# Antibody mutations against a DUF4351 domain-containing protein

The target is a DUF4351 domain-containing protein from *Fimbriiglobus ruber*.

Target sequence: MEMTESQVVNEWISRGEARGRLVGRRQSLLRLLTKRFSGAVPDEVVRFINEQESPEVLDHWFDAAVEVYTFPQFLAVLKM

Starting Fv, numbered sequentially along each chain: VH: EVQLQESGPSLVKPSQTLSLTCSVTGDSVTSDVWSWIRKFPGNKLEYMGYILQRGNTYYHPSLKSRISITRDTSKNQYYLQLNSVTTEDTATYYCASFDGSVWGAGTTVTVSS VL: DIVLTQSPATLSVTPGDSVSLSCRASQSVFIALHWYQQKSHESPRLLIKYISTRESGIPSRFSGSGSGTDFTLSINSVETEDFGMYFCQQTDAEPYTFGGGTKLEIK

Predicted complex (target, then binder):
């Protein structure tokens, strides 16, 4: 497998942009949870969010965090 | 600093309705989810139900036919009503924030003839 | 209903001992397992929420661990003010339920 230097740099930039979008989604979700549910997000939930690598799942969790009435209701979404 | 205080009768006769008040200070009764929990003789705790910010309620299935949780935003209070009580409803009753971070001091209610 | 079984029922220790209290659930409660302390003539006090997150103001000698159905509250170097009842609670499925308690008493 022989990639040009330009191909290697483009691949590295693309991985960085994808990682940046994941970090942004995680940070936004954690901030929303703190704001809505008063206080520190439980360590286990922080771990689950930081381990999630699907931007689509993170977006789904964000939508749930906007719409649920209680934190256990959010957790029901998170565990699925 | 949120504080909760229960008030109501300490003695209720069988078949009557138990009515308790929780007075909330330091927060609005409409800004959080509020619970009623009771502790029976013998240290058994039961989660009776809660009232959401929007006024919707959840009740323990065994109590559903005779429990009511309501609130009065102008007095900043929420209430427990338990109909048709028996001696098995003798307990210490607590109001608490939904997440369990704040509890009232508790009020002991005895159901006896 | 999810049954939480706490053991031992009573634990007699000398101040300075380290202890572990067990809570086992009849089915998975995910991460929604909490620990309360209740001393004589007081209301319950939340110690640990969501397995391991210490509530504000709770001393670092209290810690929680476990997963799914098997949970532990640990007290490193018990102090005299720690004696009393300890309850676990689950909030994964309604009705929310409590364990039967462990009494921590002086030996």
């Amino acid at each position: 497998m022989e990639m040009t230097e330009s191909q290697v740099v483009n691949e590295w930039i693309s991985r960085g942009e994808a990682r940046g979008r994941l970090v942004g989604r995680r940070q936004s979700l954690l901030r929303l949870l703190t704001k809505r549910f008063s206080g520190a997000v439980p360590d286990e939930v922080v771990r689950f969010i930081n381990e999630q690598e699907s931007p689509e799942v993170l977006d789904h969790w964000f939508d749930a965090a906007v719409e649920v009435y209680t934190f256990p209701q959010f957790l029901a979404v998170l565990k699925m | 600093e949120v504080q909760l205080q229960e008030s109501g009768p300490s003695l209720v006769k069988p078949s009557q309705t138990l009515s308790l008040t929780c007075s909330v200070t330091g927060d609005s009764v409409t800004s959080d989810v509020w619970s009623w929990i009771r502790k029976f003789p013998g240290n058994k705790l039961e989660y009776m139900g809660y009232i959401l910010q929007r006024g919707n309620t959840y009740y323990h299935p065994s109590l559903k036919s005779r429990i009511s949780i309501t609130r009065d935003t102008s007095k900043n209070q929420y209430y427990l009503q338990l109909n048709s009580v028996t001696t098995e409803d003798t307990a210490t009753y607590y109001c608490a924030s939904f997440d369990g971070s704040v509890w009232g001091a508790g009020t002991t209610v005895t159901v006896s003839s | 209903d999810i049954v939480l079984t706490q053991s031992p029922a009573t634990l007699s220790v000398t101040p300075g001992d380290s202890v572990s209290l067990s809570c086992r659930a009849s089915q998975s409660v995910f991460i929604a397992l909490h620990w309360y302390q209740q001393k004589s003539h007081e209301s319950p006090r939340l110690l640990i929420k969501y397995i391991s997150t210490r509530e504000s103001g709770i001393p670092s000698r209290f810690s929680g661990s476990g997963s799914g159905t098997d949970f532990t509250l640990s007290i490193n170097s018990v102090e005299t003010e720690d004696f009393g009842m300890y309850f676990c609670q689950q909030t994964d499925a309604e009705p929310y339920t409590f364990g039967g308690g462990t009494k921590l008493e002086i030996k």

Every structure described here, and every gain, loss or lack of change, is a computational estimate rather than a measurement.

## Trial 1: light Y96D

How does light Y96D in CDR-L3 compare with the parent, the best design so far and initially the starting Fv?

Result: Predicted affinity is much lower, and the parent stays. Light Y96 only grazes target P72, yet the variant cannot be placed reliably on the target. So light a contact explains little; the ring may instead support the antibody's own loops.

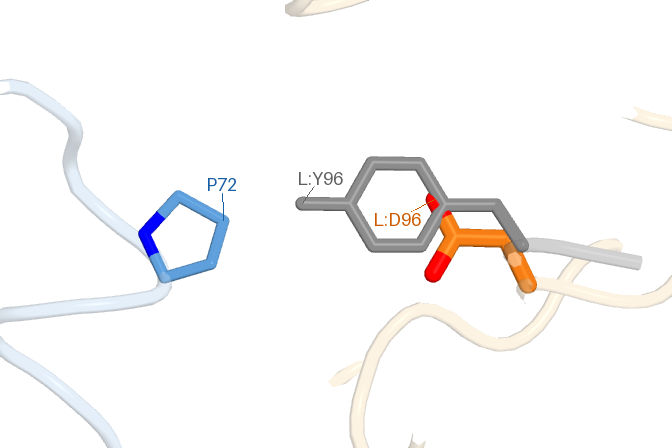
Light Y96D near target P72, with the old side chain gray, the new one orange and target residues blue. The close-ups each come from a single predicted structure, whose polar contacts are dashed; the text counts only contacts that most of the models share.

## Trial 2: light F30Y/I31A/S52R/T53P

What happens with light F30Y/I31A/S52R/T53P, spanning CDR-L1 and CDR-L2?

Result: The variant is expected to be a far weaker binder and is dropped. In the parent, light F30 rests against target F48, L78 and K79, and light I31 against target E44 and L75. Light S52 brushes target D43, while light T53 contacts target P42 and hydrogen-bonds to the D43 backbone. No dependable complex emerges, and no single mutation can be blamed.

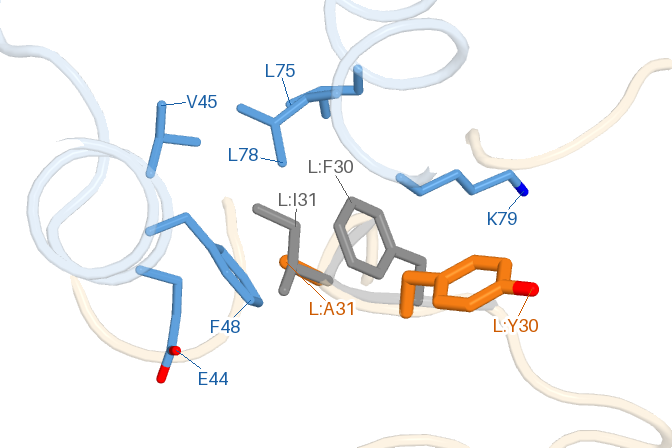
Light F30Y/I31A overlaid on the parent's pose, near target E44, F48, L75 and K79.

## Trial 3: light Y50F

What does removing a hydroxyl from CDR-L2 with light Y50F do?

Result: It is predicted to be harmful and is not kept. Both rings lie against target P42, F71 and L75, although light F30 loses touch with target L78. The contacts do not clearly explain why the hydroxyl is favored.

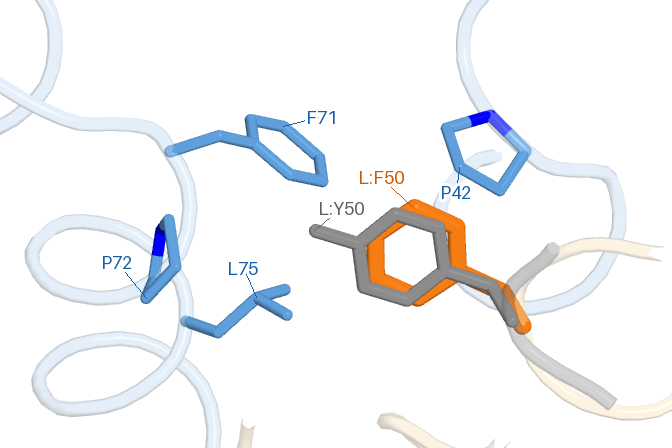
Light Y50F beside target P42, F71, P72 and L75.

## Trial 4: light F30D/I31K

How does light F30D/I31K, which places opposite charges in CDR-L1, fare?

Result: This is a much poorer predicted binder, so the parent stands. Although target K79 and E44 offer complementary charges nearby, no convincing binding arrangement appears. The original side chains cover target F48, L75 and L78, a greasy surface that probably suits charged groups poorly.

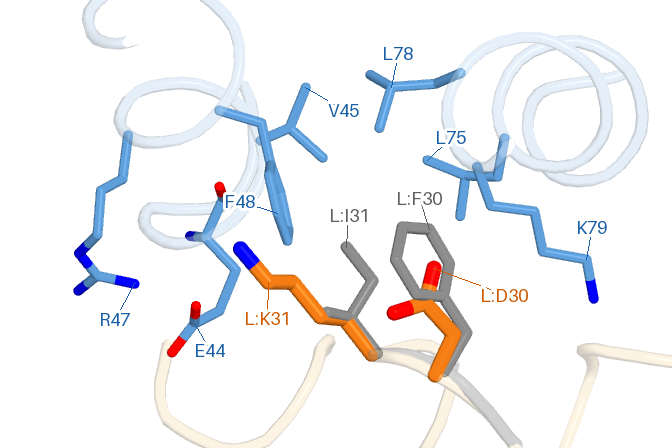
Light F30D/I31K overlaid on the parent's pose, near target E44, F48, L75 and K79.

## Trial 5: light F30R/I31F

What follows from light F30R/I31F at the same CDR-L1 positions?

Result: The pair is expected to reduce affinity sharply and is discarded. The variant's placement is uncertain. Arginine at light 30 would replace a ring lying on target F48 and L78 with a positive charge near target K79. That is a plausible cause, but neither mutation is tested alone.

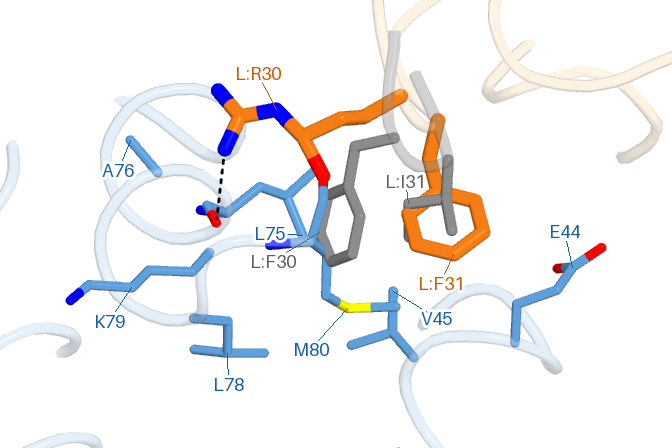
Light F30R/I31F near target E44, V45, L75, L78 and K79.

## Trial 6: light I31P

What is the effect of light I31P alone?

Result: Predicted affinity is far lower, leaving the parent unchanged. Isoleucine contacts target E44 and L75, whereas the proline variant has no trustworthy pose. Proline has less reach and restricts the backbone, so it may distort CDR-L1.

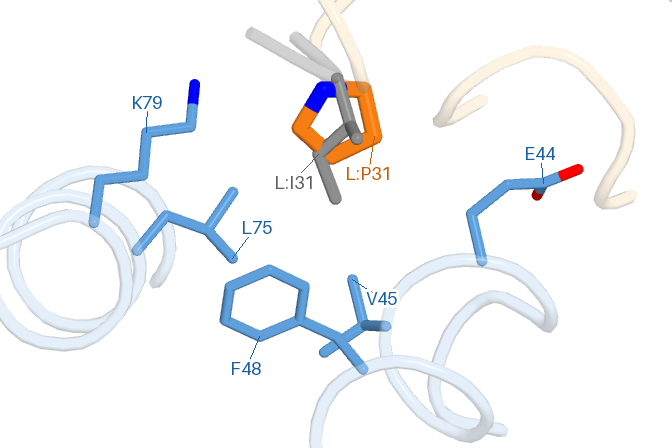
Light I31P near target E44, V45, F48, L75 and K79.

## Trial 7: light Y50N/T53A

How does CDR-L2 respond to light Y50N/T53A?

Result: The change is predicted to be very harmful and is rejected. No binding mode is well supported. Asparagine lacks the ring that covers target P42, F71 and L75, and alanine lacks threonine's hydroxyl near target D43. Their separate effects are unknown.

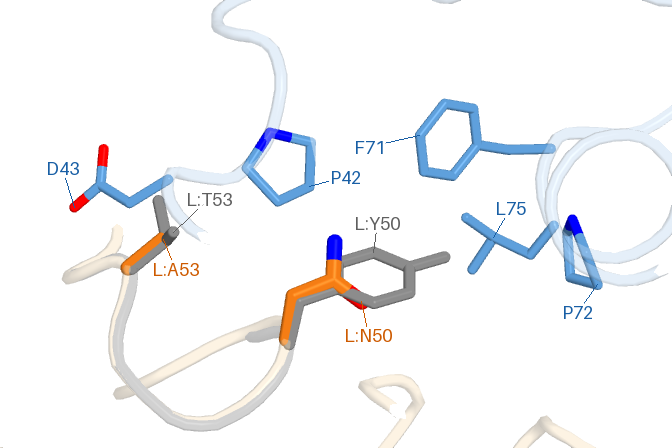
Light Y50N/T53A overlaid on the parent's pose, near target P42, D43, F71 and L75.

## Trial 8: light I31L/Y50K

What does light I31L/Y50K do across CDR-L1 and CDR-L2?

Result: A much weaker binder is expected, and the starting Fv remains the parent. The complex cannot be modelled with confidence. Leucine keeps light 31 hydrophobic, so the likelier problem is a charged lysine replacing the ring on target P42, F71 and L75, though the pairing leaves this unproven.

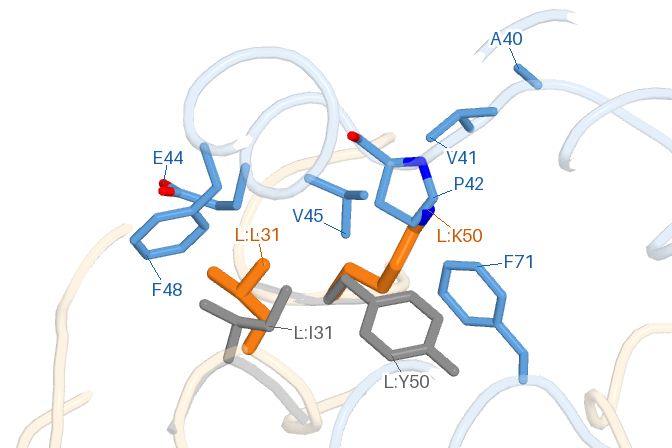
Light I31L/Y50K overlaid on the parent's pose, near target P42, E44, F48 and F71.

## Trial 9: heavy V33K

How does heavy V33K in CDR-H1 compare with the parent?

Result: It is predicted to be helpful, and the variant becomes the parent. Valine scarcely reaches the target loop at Y69 and T70, while lysine settles against T70. Its longer side chain probably closes a gap, as no salt bridge appears. The predicted gain comes despite light F30 losing contact with target L78.

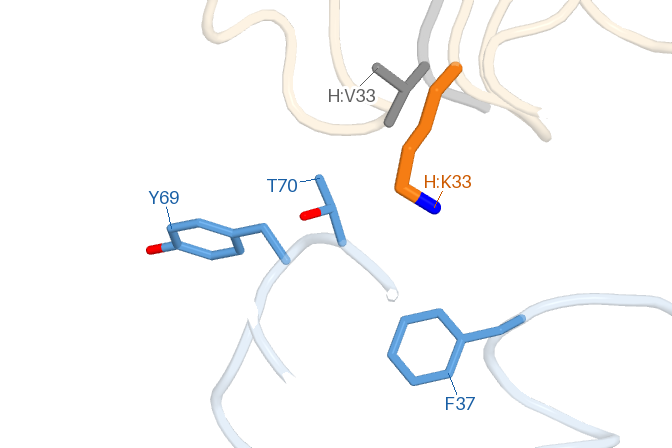
Heavy V33K near target F37, Y69 and T70.

## Trial 10: heavy F98L

What happens when heavy F98L is made in CDR-H3?

Result: Predicted affinity is much lower, and the mutation is dropped. Phenylalanine lies against target T70 and P72, but leucine here only skims T70. Heavy R54 also loses its hydrogen bond to target Y69. A broad, flat ring may fit this surface better than a branched chain.

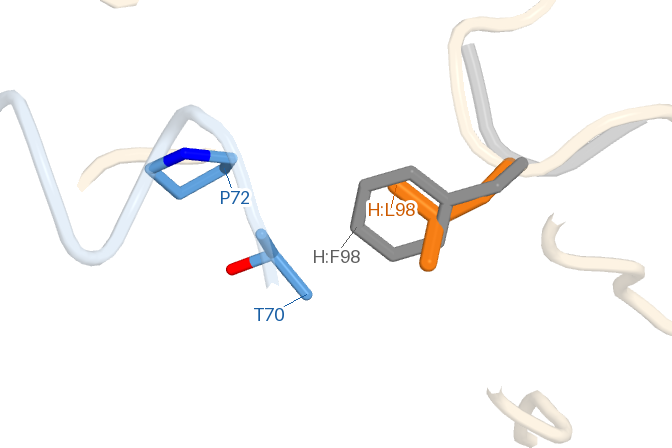
Heavy F98L beside target T70 and P72.

## Trial 11: heavy R54K and light I31M

What comes of combining heavy R54K in CDR-H2 with light I31M?

Result: The combination is expected to enhance affinity, and both mutations pass into the new parent. Heavy K54 gives up arginine's packing and hydrogen bond with target Y69. Light M31 keeps target E44 and trades L75 for V45 and F48. Light F30 regains target L78, light I51 meets target E44, and light S52 hydrogen-bonds to E44. These gains suggest that the flexible methionine seats the light chain better, but neither mutation is isolated.

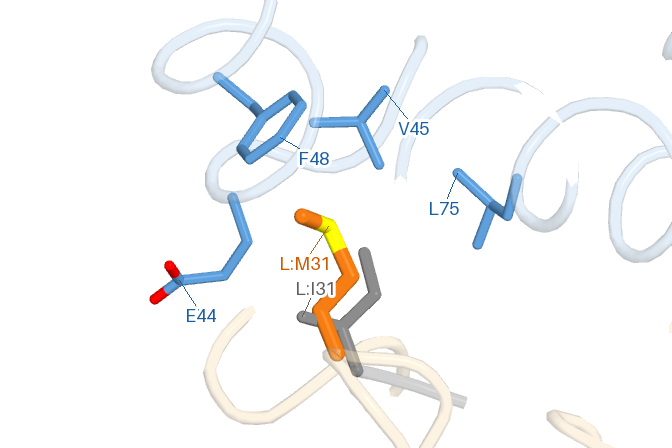
Light I31M near target E44, V45, F48 and L75.

## Trial 12: heavy K33I/L52D/K54R/F98L

How does heavy K33I/L52D/K54R/F98L, which alters every heavy-chain CDR, fare?

Result: It is a far poorer predicted binder, and the parent holds. Heavy I33 still contacts target T70, heavy L98 retains target T70 and P72, and heavy R54 restores its packing and hydrogen bond with target Y69. Heavy D52, however, loses leucine's contact with Y69. That loss may contribute, as may leucine's fit at heavy 98, since F98L alone is also predicted to be harmful.

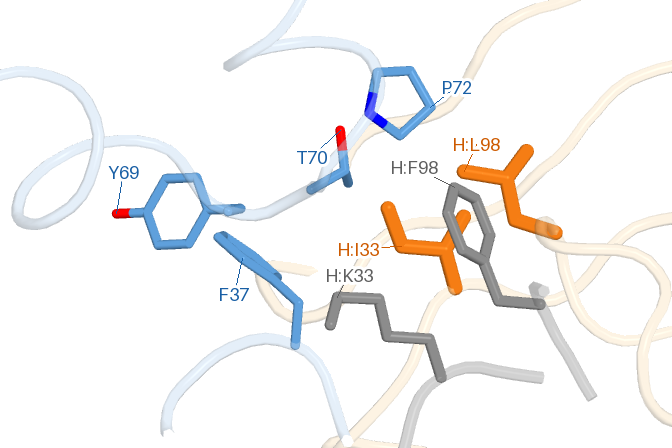
Heavy K33I/F98L near target F37, Y69, T70 and P72.

## Trial 13: light D92I

What is the effect of light D92I in CDR-L3?

Result: In this parent it is predicted to be very harmful, so it is not adopted. Aspartate forms a salt bridge with target K79, which isoleucine cannot make, and the variant has no reliable pose. The bridge seems to go uncompensated in this setting.

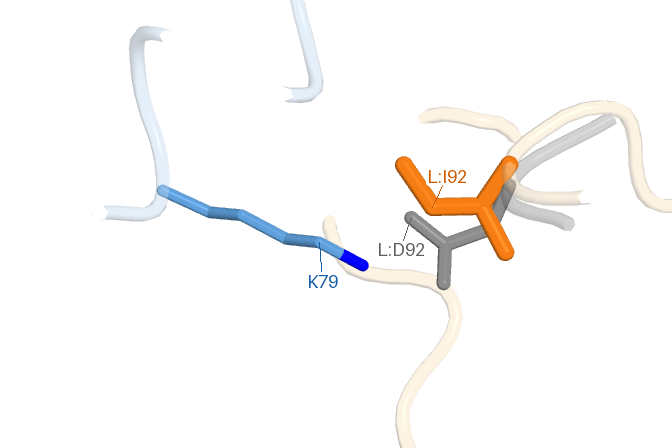
Light D92I overlaid on the parent's pose, near target K79.

## Trial 14: heavy L52I

What does heavy L52I do in CDR-H2?

Result: It is predicted to be harmless, with about the same modelled affinity, and the parent stays. Both isomers rest on target Y69, suggesting that either hydrophobic shape serves. Heavy K33 gains a hydrogen bond to the backbone of target Y69 and heavy K54 now touches that residue, without evident benefit.

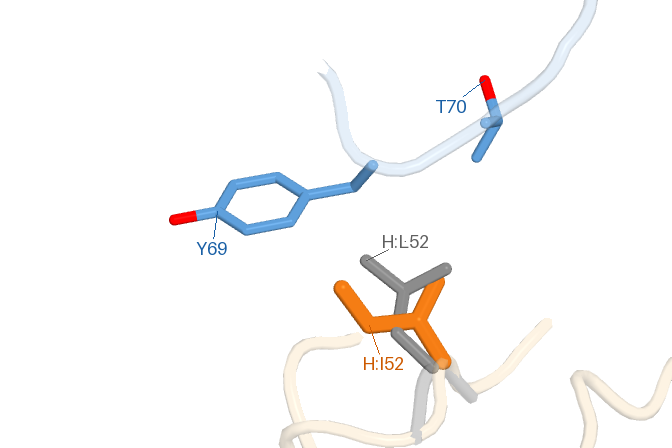
Heavy L52I beside target Y69 and T70.

## Trial 15: heavy D32N and light D92I

What happens when heavy D32N in CDR-H1 accompanies light D92I?

Result: The pair is expected to reduce affinity greatly and is set aside. Heavy D32 has no lasting target contact, and the salt bridge to target K79 is again removed. The binding arrangement is unresolved, as with light D92I alone, so heavy D32N offers no apparent rescue.

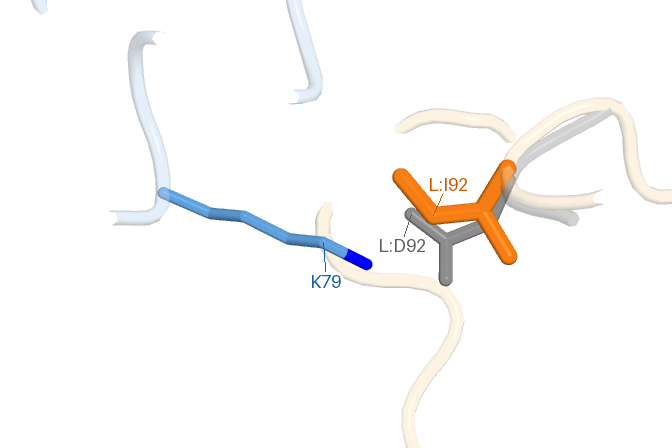
Light D92I overlaid on the parent's pose, near target K79.

## Trial 16: heavy L52I and light D92I

How does heavy L52I fare together with light D92I?

Result: The variant is expected to be a much weaker binder, and the parent is retained. No credible pose is found. Heavy L52I, next to target Y69, is neutral alone, so the loss probably traces to replacing the aspartate that pairs with target K79.

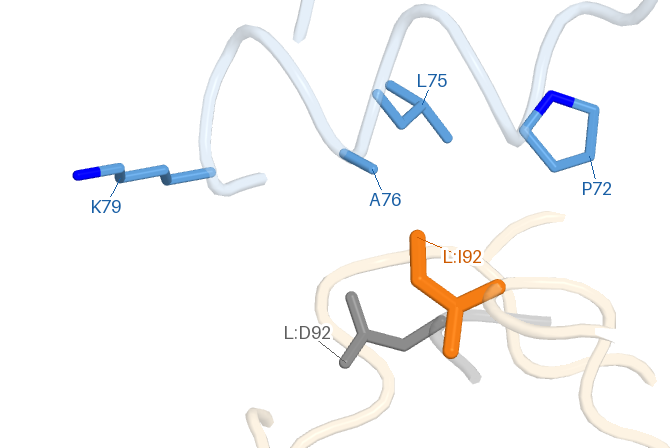
Light D92I near target P72, L75, A76 and K79.

## Trial 17: heavy L52I and light M31F/D92I/A93E

What follows from heavy L52I with light M31F/D92I/A93E?

Result: Predicted affinity is higher, and all four mutations are kept. Heavy I52 stays on target Y69, and light F31 keeps methionine's contacts with target E44, V45 and F48. Light I92 exchanges the salt bridge for packing against target L75, A76 and K79. Light E93, like the alanine before it, makes no stable target contact.

Elsewhere, heavy Y50 reaches target T70, light F30 adds target L75, and the light S28 backbone hydrogen-bonds to target K79. Light I51 leaves target E44, and light T53 leaves target P42 and D43. Only light M31F/A93E separates this variant from trial 16, so one or both of those mutations apparently let isoleucine work at light 92.

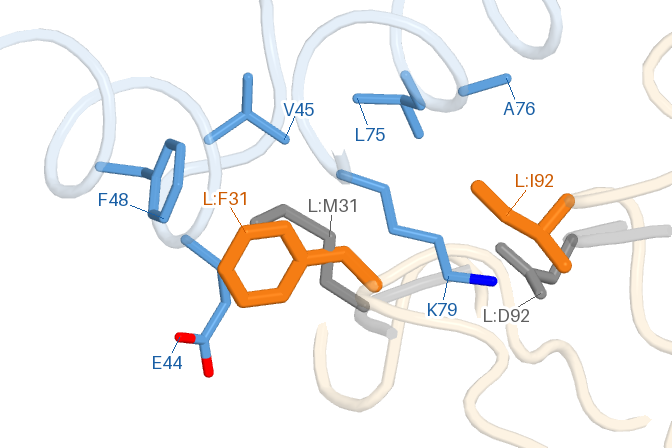
Light M31F/D92I near target E44, V45, F48, L75, A76 and K79.

## The overall best design

The trial 17 variant is the best, and a far better predicted binder than the starting Fv, with a confidently modelled interface. It carries heavy V33K/L52I/R54K and light I31F/D92I/A93E.

Final sequence: VH: EVQLQESGPSLVKPSQTLSLTCSVTGDSVTSDKWSWIRKFPGNKLEYMGYIIQKGNTYYHPSLKSRISITRDTSKNQYYLQLNSVTTEDTATYYCASFDGSVWGAGTTVTVSS VL: DIVLTQSPATLSVTPGDSVSLSCRASQSVFFALHWYQQKSHESPRLLIKYISTRESGIPSRFSGSGSGTDFTLSINSVETEDFGMYFCQQTIEEPYTFGGGTKLEIK

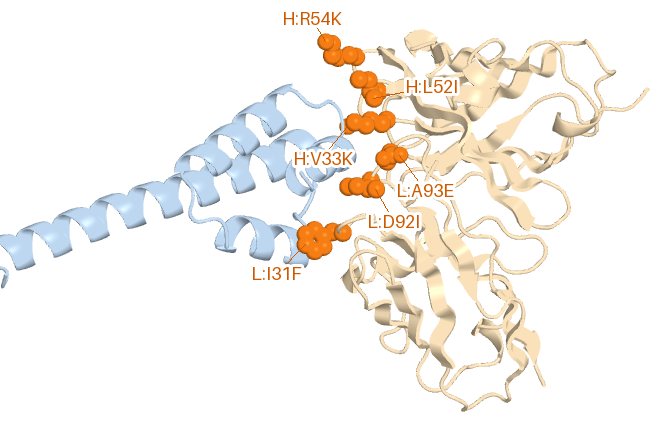
The whole final complex, with the target pale blue, the binder pale orange and side chains that differ from the start as orange spheres.

## What this target wants from a binder

The predictions favor hydrophobic coverage of the target's helical surface by the light chain. Phenylalanine at light 30 covers target F48, L75, L78 and K79. Methionine or phenylalanine at light 31 reaches target E44, V45 and F48, though each succeeds alongside other mutations. Light 50 favors tyrosine, even over phenylalanine, against target P42, F71 and L75. Hydrogen bonds from light S52 to target E44 and from the light S28 backbone to target K79 border this patch.

Light 92 depends on context. The predictions favor aspartate paired with target K79, except when light F31/E93 is present, where isoleucine packs against the helix.

Around target Y69, T70 and P72, the favored heavy-chain residues are lysine at 33, leucine or isoleucine at 52, and phenylalanine at 98. The hydrogen bond from heavy R54 appears dispensable.

The predictions argue against proline at light 31, aspartate at light 96 and leucine at heavy 98. On the less direct evidence of combined mutations, they also disfavor charges at light 30, light 50 and heavy 52, where the target appears to want nonpolar contact.